The target is diguanylate cyclase from *Exilibacterium tricleocarpae*.

Target sequence: MNQESIANTMKTPSASAALSNRRGFILLSQHAFGLCKRHKDQASMIYLNLEDRKTAAAFAQLLGGNFRASDVVGQLAENEFAVFLSHADQVSADISLRRFANLVADYNESSGGQSPLTYRADIERVDFNHHQSIDDLLRRPAL

Starting binder, a nanobody: EVQLVESGGGVVQPGGSLRLSCVASRIPVGLIHMAWYRQTPGNQRDWLATIMINGDTIYADSVKGRFTVSRDNAKNTVYLQMNSLRPEDTALYYCRDAGIDYWGQGTLVTVSS

The predicted pose of the binder on its target:
């Protein structure tokens, strides 16, 4: 399997800018986690849970568009999403999440109220004294 | 203090075209979502289109196929290309940074015979 093949198996099918699936998210974010730990950098995780799984494709598009190419954005299940932010404390992550909320509000207004994107979100600052891997961050209770 | 300045509005006949500009200061347009809205007297602002940080675009159904949003990072400017204009497109047009609750002065578009 060549590098293009491997990259494709780490992402959802690509009708649009595809998010990483669970396996790809863990792989990419674990790499970023290790770099942040080595360089004593700030990092944060954003957790998002979508209420209506039927809206997942639109939600994924907006989520992927809200973050930079250097951020790791994943769809962990039909209605579960996560973002690993390098170089971000909780304040920076909160600003990013508010920006996303405004994007969702505009989207919901424009769709005439049909199939609105409704979700819950939370932020956790990475604490390298307590978090040893991305798996530690992903074991948190559901929102 | 982010400032957004809209321009490019004017009077155009039905079927005509205009290109609106939104020039941002103090923040690179590639680091924010830029969105276009319009407002007629007595009505709420309607969202039209957004260009996201990654360059992807989304459009309201009312303008899909007629309006195109684009971005020029070197000029720190976002554009709204409006084609096939109709009288109902007559409005005051605004651009907005979705991360900040700020509205500029807008630029007026009048579509009239």
């Amino acid at each position: 399997m060549n590098q293009e093949s491997i990259a494709n198996t780490m992402k959802t099918p690509s009708a649009s800018a595809a998010l990483s699936n669970r396996r790809g998210f863990i792989l990419l974010s674990q790499h970023a986690f290790g770099l942040c730990k080595r360089h004593k950098d700030q990092a944060s995780m954003i957790y998002l849970n979508l209420e209506d799984r039927k809206t997942a494709a639109a939600f994924a598009q907006l989520l992927g568009g809200n973050f930079r190419a250097s951020d790791v954005v994943g769809q962990l299940a039909e209605n579960e999403f996560a973002v690993f932010l390098s170089h971000a404390d909780q304040v920076s992550a909160d600003i990013s999440l508010r920006r996303f909320a405004n994007l969702v509000a505009d989207y919901n207004e424009s769709s005439g109220g049909q199939s609105p994107l409704t979700y819950r979100a939370d932020i956790e600052r990475v604490d390298f004294n307590h978090h040893q891997s991305i798996d530690d961050l992903l074991r948190r209770p559901a929102l | 203090e982010v400032q957004l300045v809209e321009s490019g509005g004017g009077v155009v006949q039905p079927g005509g075209s205009l290109r609106l500009s939104c020039v941002a200061s103090r923040i690179p347009v590639g680091l924010i979502h830029m969105a276009w809205y319009r407002q007629t007297p007595g009505n709420q602002r309607d969202w039209l289109a957004t260009i996201m940080i990654n360059g992807d675009t989304i459009y309201a159904d009312s303008v899909k196929g007629r309006f195109t949003v684009s971005r020029d990072n070197a000029k720190n400017t976002v554009y709204l290309q409006m084609n096939s204009l109709r009288p109902e497109d007559t409005a005051l047009y605004y651009c907005r940074d979705a991360g900040i609750d700020y509205w500029g002065q807008g630029t007026l578009v009048t579509v009239s015979s």

Every structure and every verdict on binding below was computed, not measured in an experiment.

Round 1 carried the mutation I53T, in the second binding loop (CDR2) of the starting design, which served as the first parent. Binder residues are counted straight along the chain shown, not by an antibody scheme. In the I53T variant, the predicted interaction with the target was greatly weakened. In the parent, the backbone of I53 hydrogen-bonded to the backbone of the target's G65. For T53 the model could not settle on a binding arrangement, so no new contacts can be read. Threonine still has a backbone, so the lost bond is not a simple matter of missing atoms; the smaller, more polar side chain may have suited the spot less well. The parent stayed as it was.

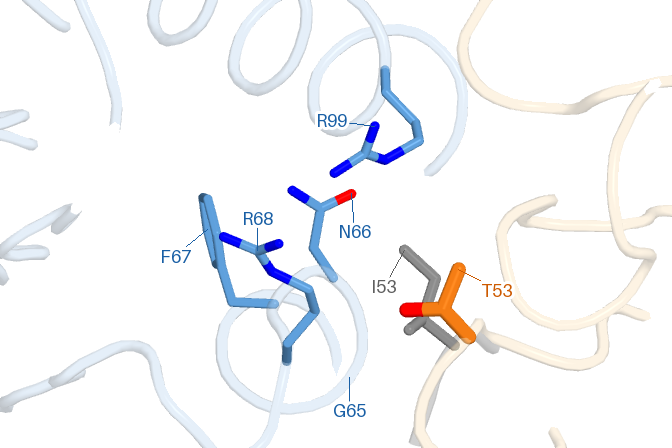
Binder mutation I53T, with the old side chain in gray, the new one in orange, and target residues G65, N66, F67, R68 and R99 in blue. The close-ups each come from a single predicted structure, whose polar contacts are dashed; a bond that most other predictions lack is treated as absent in the text.

Round 2 paired N54L in CDR2 with A98H in CDR3, the third binding loop. For N54L with A98H, the model expected binding to fall a long way. In the parent, N54 lay against the target's G65, while the backbone of A98 hydrogen-bonded to the target's N102. Neither contact could be traced in the variant, because its placement on the target was too uncertain. Leucine gave up the polar group of asparagine and histidine added bulk where alanine had little, but the pair was tested together, so the blame cannot be divided. Neither mutation was kept.

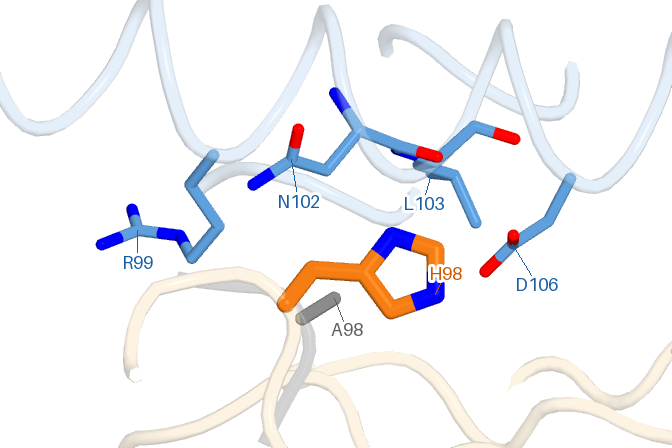
Binder mutation A98H, shown with target residues R99, N102, L103 and D106.

Round 3 changed a single CDR2 residue, M52H. In the M52H variant, the binder's predicted hold on the target was much weaker. M52 had rested against the target's L62, G65 and L103, a largely nonpolar surface. With H52, the predicted complex was too unsettled to show what replaced those contacts. Histidine is more polar than methionine, which probably made it a poorer partner for the two leucines. M52 remained in the parent.

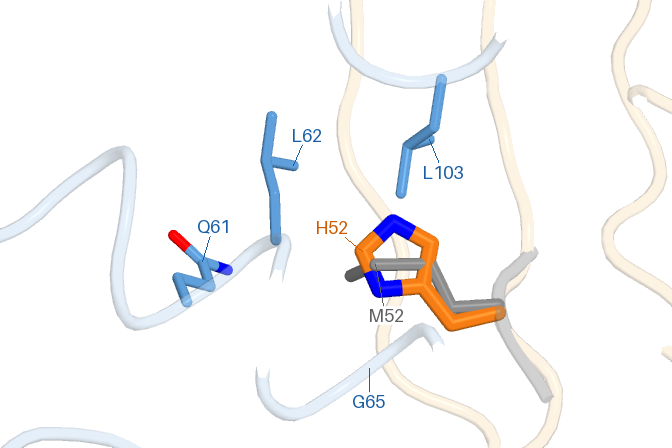
Binder mutation M52H, shown with target residues Q61, L62, G65 and L103.

Round 4 brought G99F, in CDR3. In the G99F variant, the predicted interaction with the target was strengthened. G99 had made only marginal contact with the target's R99; F99 lay against both I95 and R99 of the target. Elsewhere, the binder's N54 gained a backbone-to-backbone hydrogen bond with the target's G65, and the binder's D46 no longer sat near the target's E109, which carries the same negative charge. Glycine has no side chain to offer, so the added nonpolar surface of phenylalanine is a likely part of the gain. G99F was carried forward, and the parent now had F99.

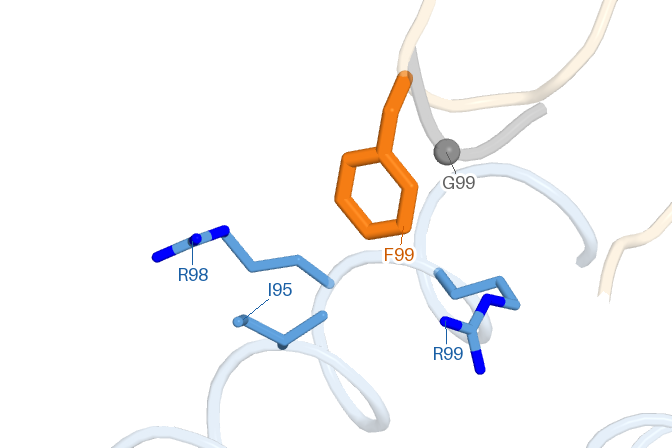
Binder mutation G99F, shown with target residues I95, R98 and R99.

Round 5 combined H33F in CDR1, the first binding loop, with M52L in CDR2. For H33F with M52L, the model expected binding to fall steeply. H33 had hydrogen-bonded to the target's N66 and touched N66, R99 and L103; M52 had lain against the target's G65 and L103. No reliable contacts could be assigned to F33 or L52. Phenylalanine cannot make a side-chain hydrogen bond of the kind histidine can, which may have cost the link to N66. Leucine is nonpolar like methionine, and its own effect cannot be separated here. The parent was unchanged.

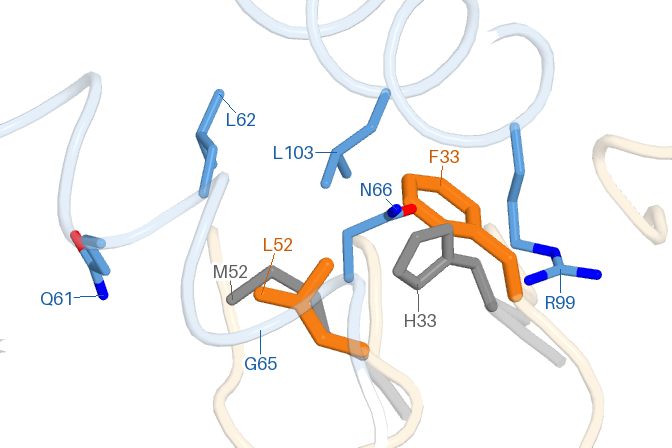
Binder mutations H33F and M52L, shown with target residues Q61, L62, G65, N66, R99 and L103.

Round 6 joined two CDR2 mutations, D56N and Y59F. In the D56N and Y59F variant, the binder's predicted hold on the target was far weaker. D56 had hydrogen-bonded to the target's S16, and the backbone of Y59 had hydrogen-bonded to the target's S111. The variant gave no dependable arrangement to compare. Both swaps were modest: asparagine is still polar, and Y59 had used its backbone rather than the hydroxyl that phenylalanine lacks. The contacts therefore do not explain so large a drop. Both original residues stayed.

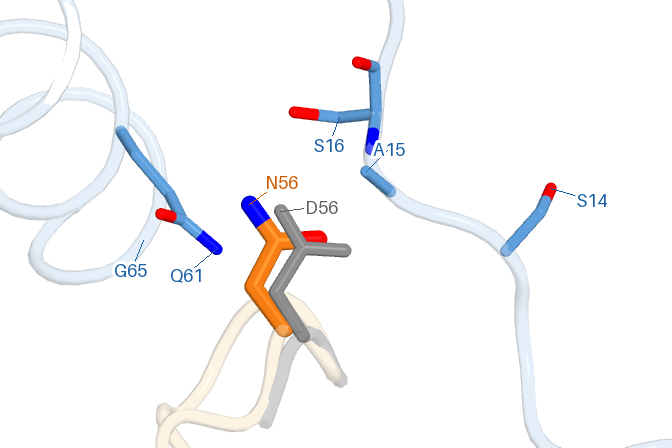
Binder mutation D56N, shown with target residues S14, A15, S16, Q61 and G65.

Round 7 set L31F in CDR1 beside F99L in CDR3. In the L31F and F99L variant, the predicted interaction with the target was severely weakened. L31 had held no lasting contact with the target, whereas F99 lay against the target's I95 and R99. The model was unsure where the altered binder would sit, so the new contacts are unknown. Leucine is smaller than phenylalanine but also nonpolar, and with two mutations at once the contacts cannot say which one did the harm. The parent kept L31 and F99.

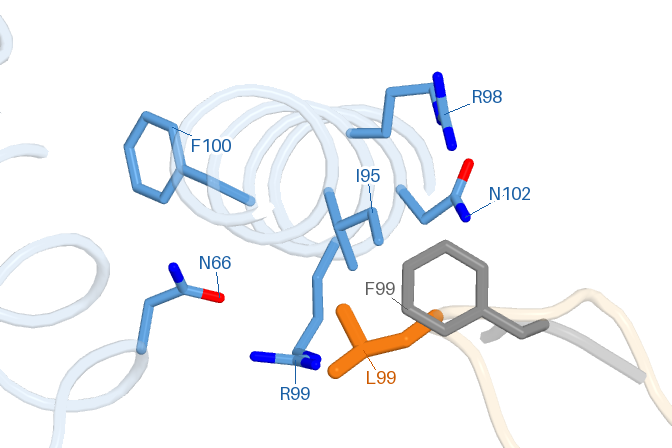
Binder mutation F99L, shown with target residues N66, I95, R98, R99, F100 and N102.

Round 8 returned to I53T, this time in the parent carrying F99. For I53T, the model again expected binding to fall sharply. Here I53 had both its backbone hydrogen bond to the target's G65 and side-chain contact with the target's R99. The T53 complex could not be placed with any assurance. As in round 1, a smaller and more polar side chain seemed a poor substitute, and the change at position 99 had not made it tolerable. I53 stayed.

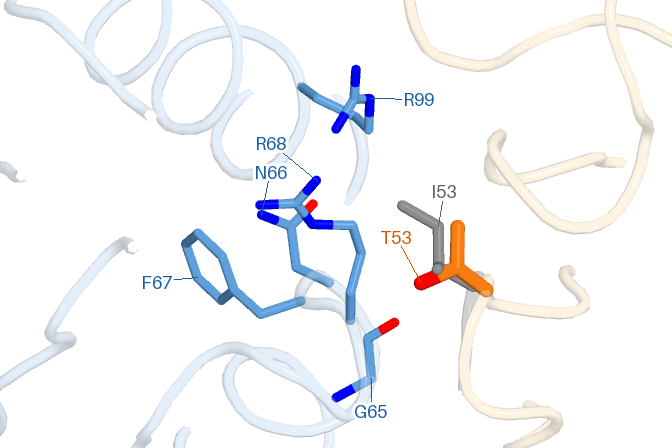
Binder mutation I53T in the parent with F99, shown with target residues G65, N66, F67, R68 and R99.

Round 9 tried I53E at the same CDR2 position. In the I53E variant, the binder's predicted hold on the target was much weaker. The parent contacts were those of round 8: a backbone hydrogen bond to the target's G65 and side-chain contact with the target's R99. On charge alone, a negative glutamate near a positive arginine might have looked promising. No trustworthy arrangement emerged for E53, however, and the loss of isoleucine's nonpolar surface may have outweighed any attraction. The parent again kept I53.

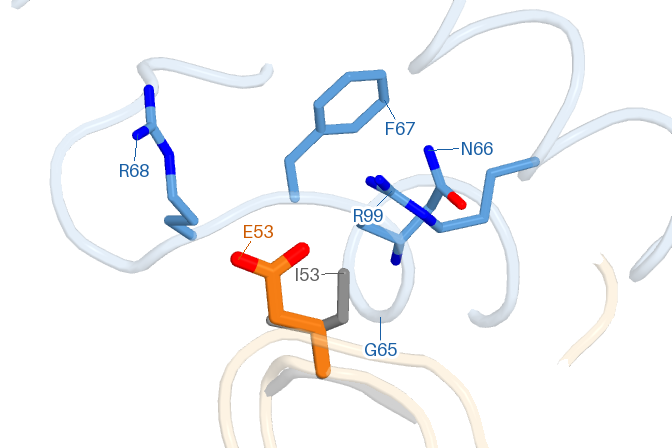
Binder mutation I53E, shown with target residues G65, N66, F67, R68 and R99.

Round 10 held two more CDR2 mutations, N54I and I58L. In the N54I and I58L variant, the predicted interaction with the target was strongly weakened. N54 had been doing double duty: its side chain hydrogen-bonded to the backbone of the target's G64, and its backbone bonded to that of G65, which it also touched. I58 had rested against the target's L62. The variant's contacts could not be resolved. Isoleucine cannot make the side-chain hydrogen bond that asparagine made, a plausible source of trouble, though I58L was never tested apart from it. Neither mutation went forward.

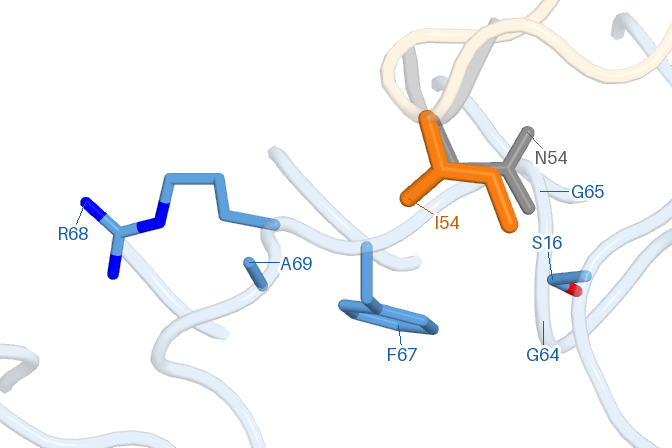
Binder mutation N54I, shown with target residues S16, G64, G65, F67, R68 and A69.

Round 11 coupled H33N in CDR1 with A98R in CDR3. For H33N with A98R, the model expected binding to rise by a large margin. N33 kept the hydrogen bond to the target's N66 and the contact with its R99, but gave up the contact with L103. At position 98, alanine's backbone hydrogen bond to the target's N102 gave way to an arginine side chain that touched N102 and D106 and formed salt bridges with D106 and E109. Positive arginine facing two negative residues is a natural match and probably helped, though this round alone could not separate it from H33N. Both mutations joined the parent.

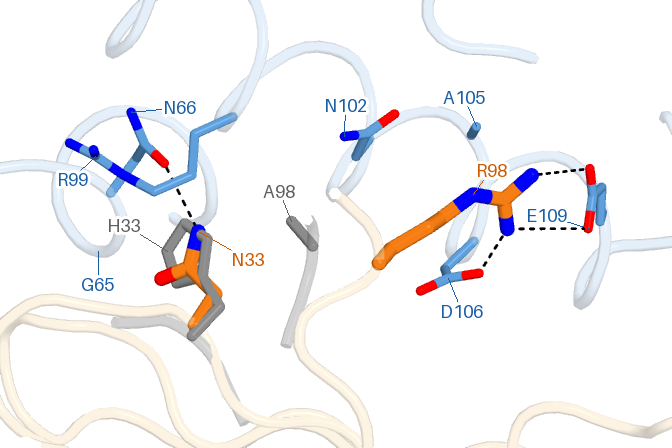
Binder mutations H33N and A98R, shown with target residues G65, N66, R99, N102, A105, D106 and E109.

Round 12 matched D56L in CDR2 with F99Q in CDR3. In the D56L and F99Q variant, the binder's predicted hold on the target was about unchanged. D56 had only grazed the target's A15 and Q61, and L56 only grazed S16. F99 had lain against the target's R98; Q99 lay against the neighboring R99 instead. The binder's I58 also picked up contact with the target's Q61. One set of light contacts had replaced another, which fits the level result. With no clear gain, the parent kept D56 and F99.

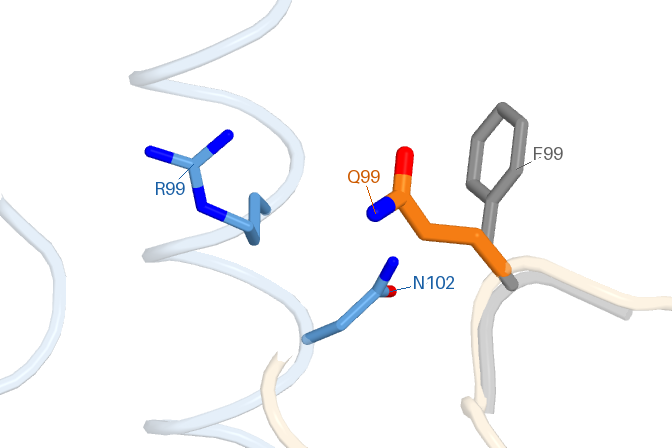
Binder mutation F99Q, shown with target residues R99 and N102.

Round 13 made the single CDR2 mutation D56G. In the D56G variant, the predicted interaction with the target was strengthened. D56 had made only faint contact with the target's A15 and Q61, and G56 made no lasting contact at all. Nothing in the contacts explains the gain; they show only that the aspartate side chain was not needed there. D56G entered the parent.

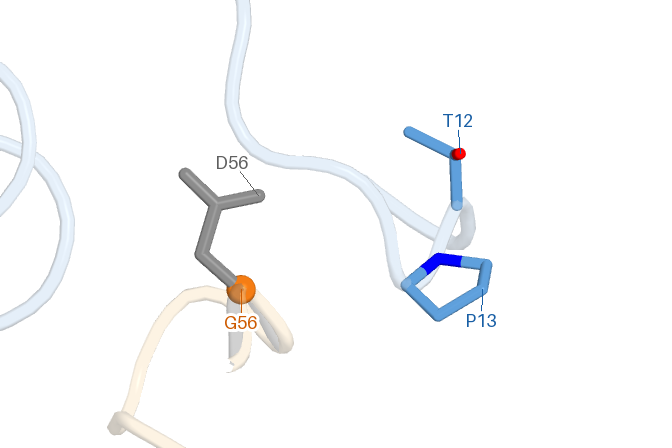
Binder mutation D56G, shown with target residues T12 and P13.

Round 14 put I53Y in CDR2 together with F99W in CDR3. For I53Y with F99W, the model expected binding to fall heavily. This time the contacts were readable. Y53 kept the backbone hydrogen bond to the target's G65 and the contacts with N66 and R68, but exchanged R99 for F67. W99 moved from the target's I95 to its R98, and the binder's own R98 gained contact with the target's A105. On paper little was lost, so the contacts do not account for the size of the drop. Both new side chains were bulkier than the old, which may have strained the fit. The parent kept I53 and F99.

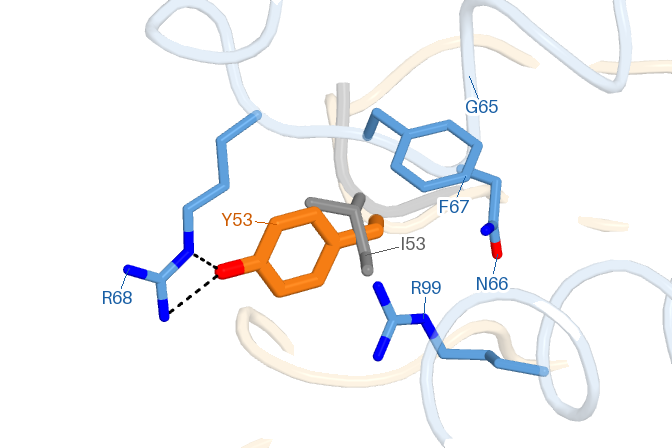
Binder mutation I53Y, shown with target residues G65, N66, F67, R68 and R99.

Round 15 changed only the CDR3 arginine gained earlier, R98N. In the R98N variant, the binder's predicted hold on the target was far weaker. The parent's R98 had touched the target's N102 and D106 and held salt bridges to D106 and E109. N98 kept only a backbone hydrogen bond to N102. The whole binder also shifted: Y37 lost contact with the target's D106, I53 with its R68, and N54 its side-chain hydrogen bond to the backbone of G64, while F99 gained contact with the target's R99. Asparagine carries no charge to pair with the two acids, the likeliest reason for the fall. Because this mutation stood alone, it shows that the model relied on R98 in this parent. R98 stayed.

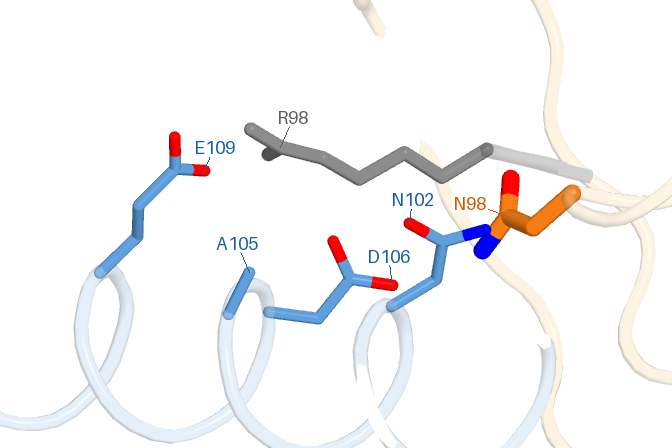
Binder mutation R98N, shown with target residues N102, A105, D106 and E109.

Round 16 united A35G in CDR1 with F99D in CDR3. In the A35G and F99D variant, the predicted interaction with the target was strengthened. A35 had only brushed the target's D106, and G35 made no lasting contact. F99 had lain against the target's I95; D99 lay against R99 and hydrogen-bonded to N102. A negative aspartate beside a positive arginine is a favorable pairing and may have contributed, but the share due to A35G is unknown. Both mutations were carried into the parent.

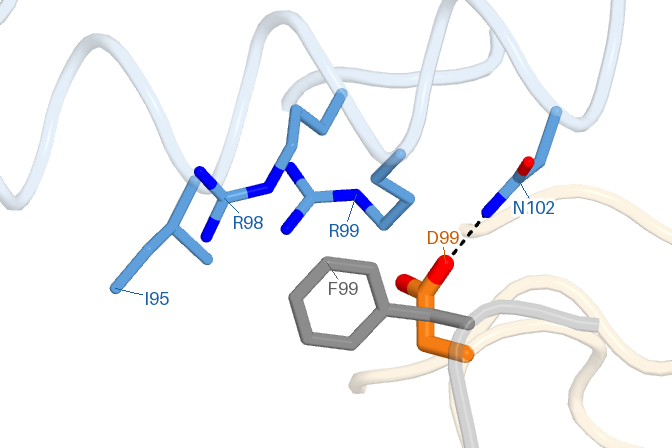
Binder mutation F99D, shown with target residues I95, R98, R99 and N102.

Round 17 made one CDR2 mutation, M52N. For M52N, the model expected binding to fall far. M52 had lain against the target's G65 and L103, and no firm contacts could be assigned to N52. Asparagine is smaller and more polar than methionine, so it probably offered less to this nonpolar surface. The parent kept M52.

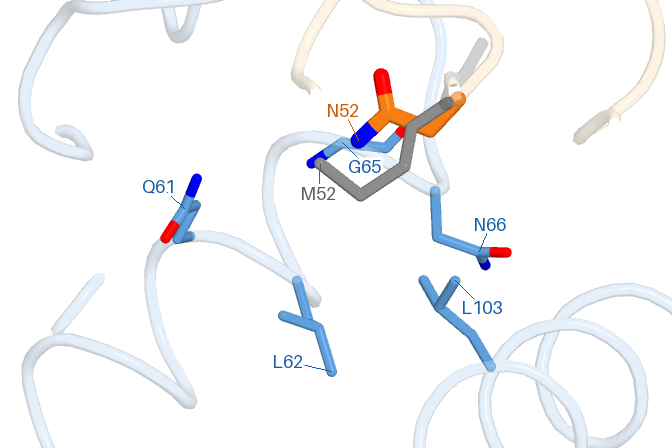
Binder mutation M52N, shown with target residues Q61, L62, G65, N66 and L103.

The best design overall was therefore the parent left by round 16, carrying H33N, A35G, D56G, A98R and, at position 99, aspartate in place of the original glycine. Its binding was predicted to be far stronger than that of the starting design.

Final binder: EVQLVESGGGVVQPGGSLRLSCVASRIPVGLINMGWYRQTPGNQRDWLATIMINGGTIYADSVKGRFTVSRDNAKNTVYLQMNSLRPEDTALYYCRDRDIDYWGQGTLVTVSS

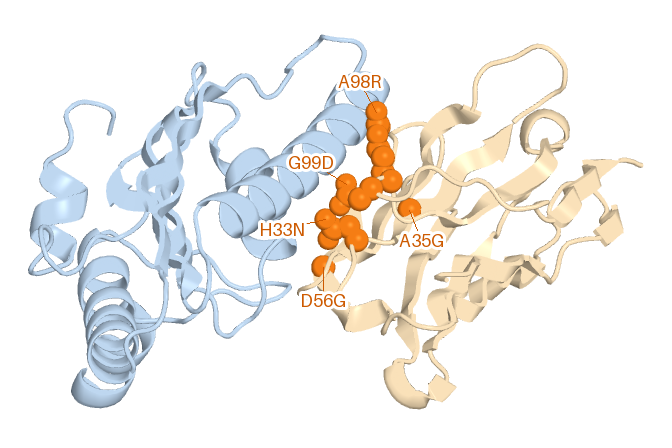
The whole final complex, with the target in pale blue, the binder in pale orange, and the side chains that differ from the start as orange spheres.

Taken together, the predictions favor a binder that meets this target with a nonpolar CDR2 and a charged CDR3. At position 52, methionine sits against the target's G65 and L103, and both polar replacements tested alone, histidine and asparagine, were predicted to do much worse. Leucine was tried only alongside H33F, so it remains an open question. At position 53, isoleucine was the only residue that served: threonine and glutamate failed alone, and tyrosine failed in company with F99W. Position 54 appears to want asparagine, which bonds to the target's G64 and G65, though leucine and isoleucine were each tested beside a second mutation.

In CDR3, position 98 wants a positive side chain to answer the target's D106 and E109. Arginine arrived with H33N, but its removal by itself was predicted to be very costly. Position 99 was more forgiving. Phenylalanine improved on glycine by itself, and aspartate, which can engage the target's R99 and N102, did better still when paired with A35G. In CDR1, asparagine at position 33 keeps a hydrogen bond to the target's N66; phenylalanine there is best treated with caution, since its poor result was shared with M52L. At position 56, glycine was predicted to be better than aspartate, so a side chain there seems unnecessary. What the predictions advise against, above all, is placing polar residues at 52, changing isoleucine at 53, or giving up the positive charge at 98.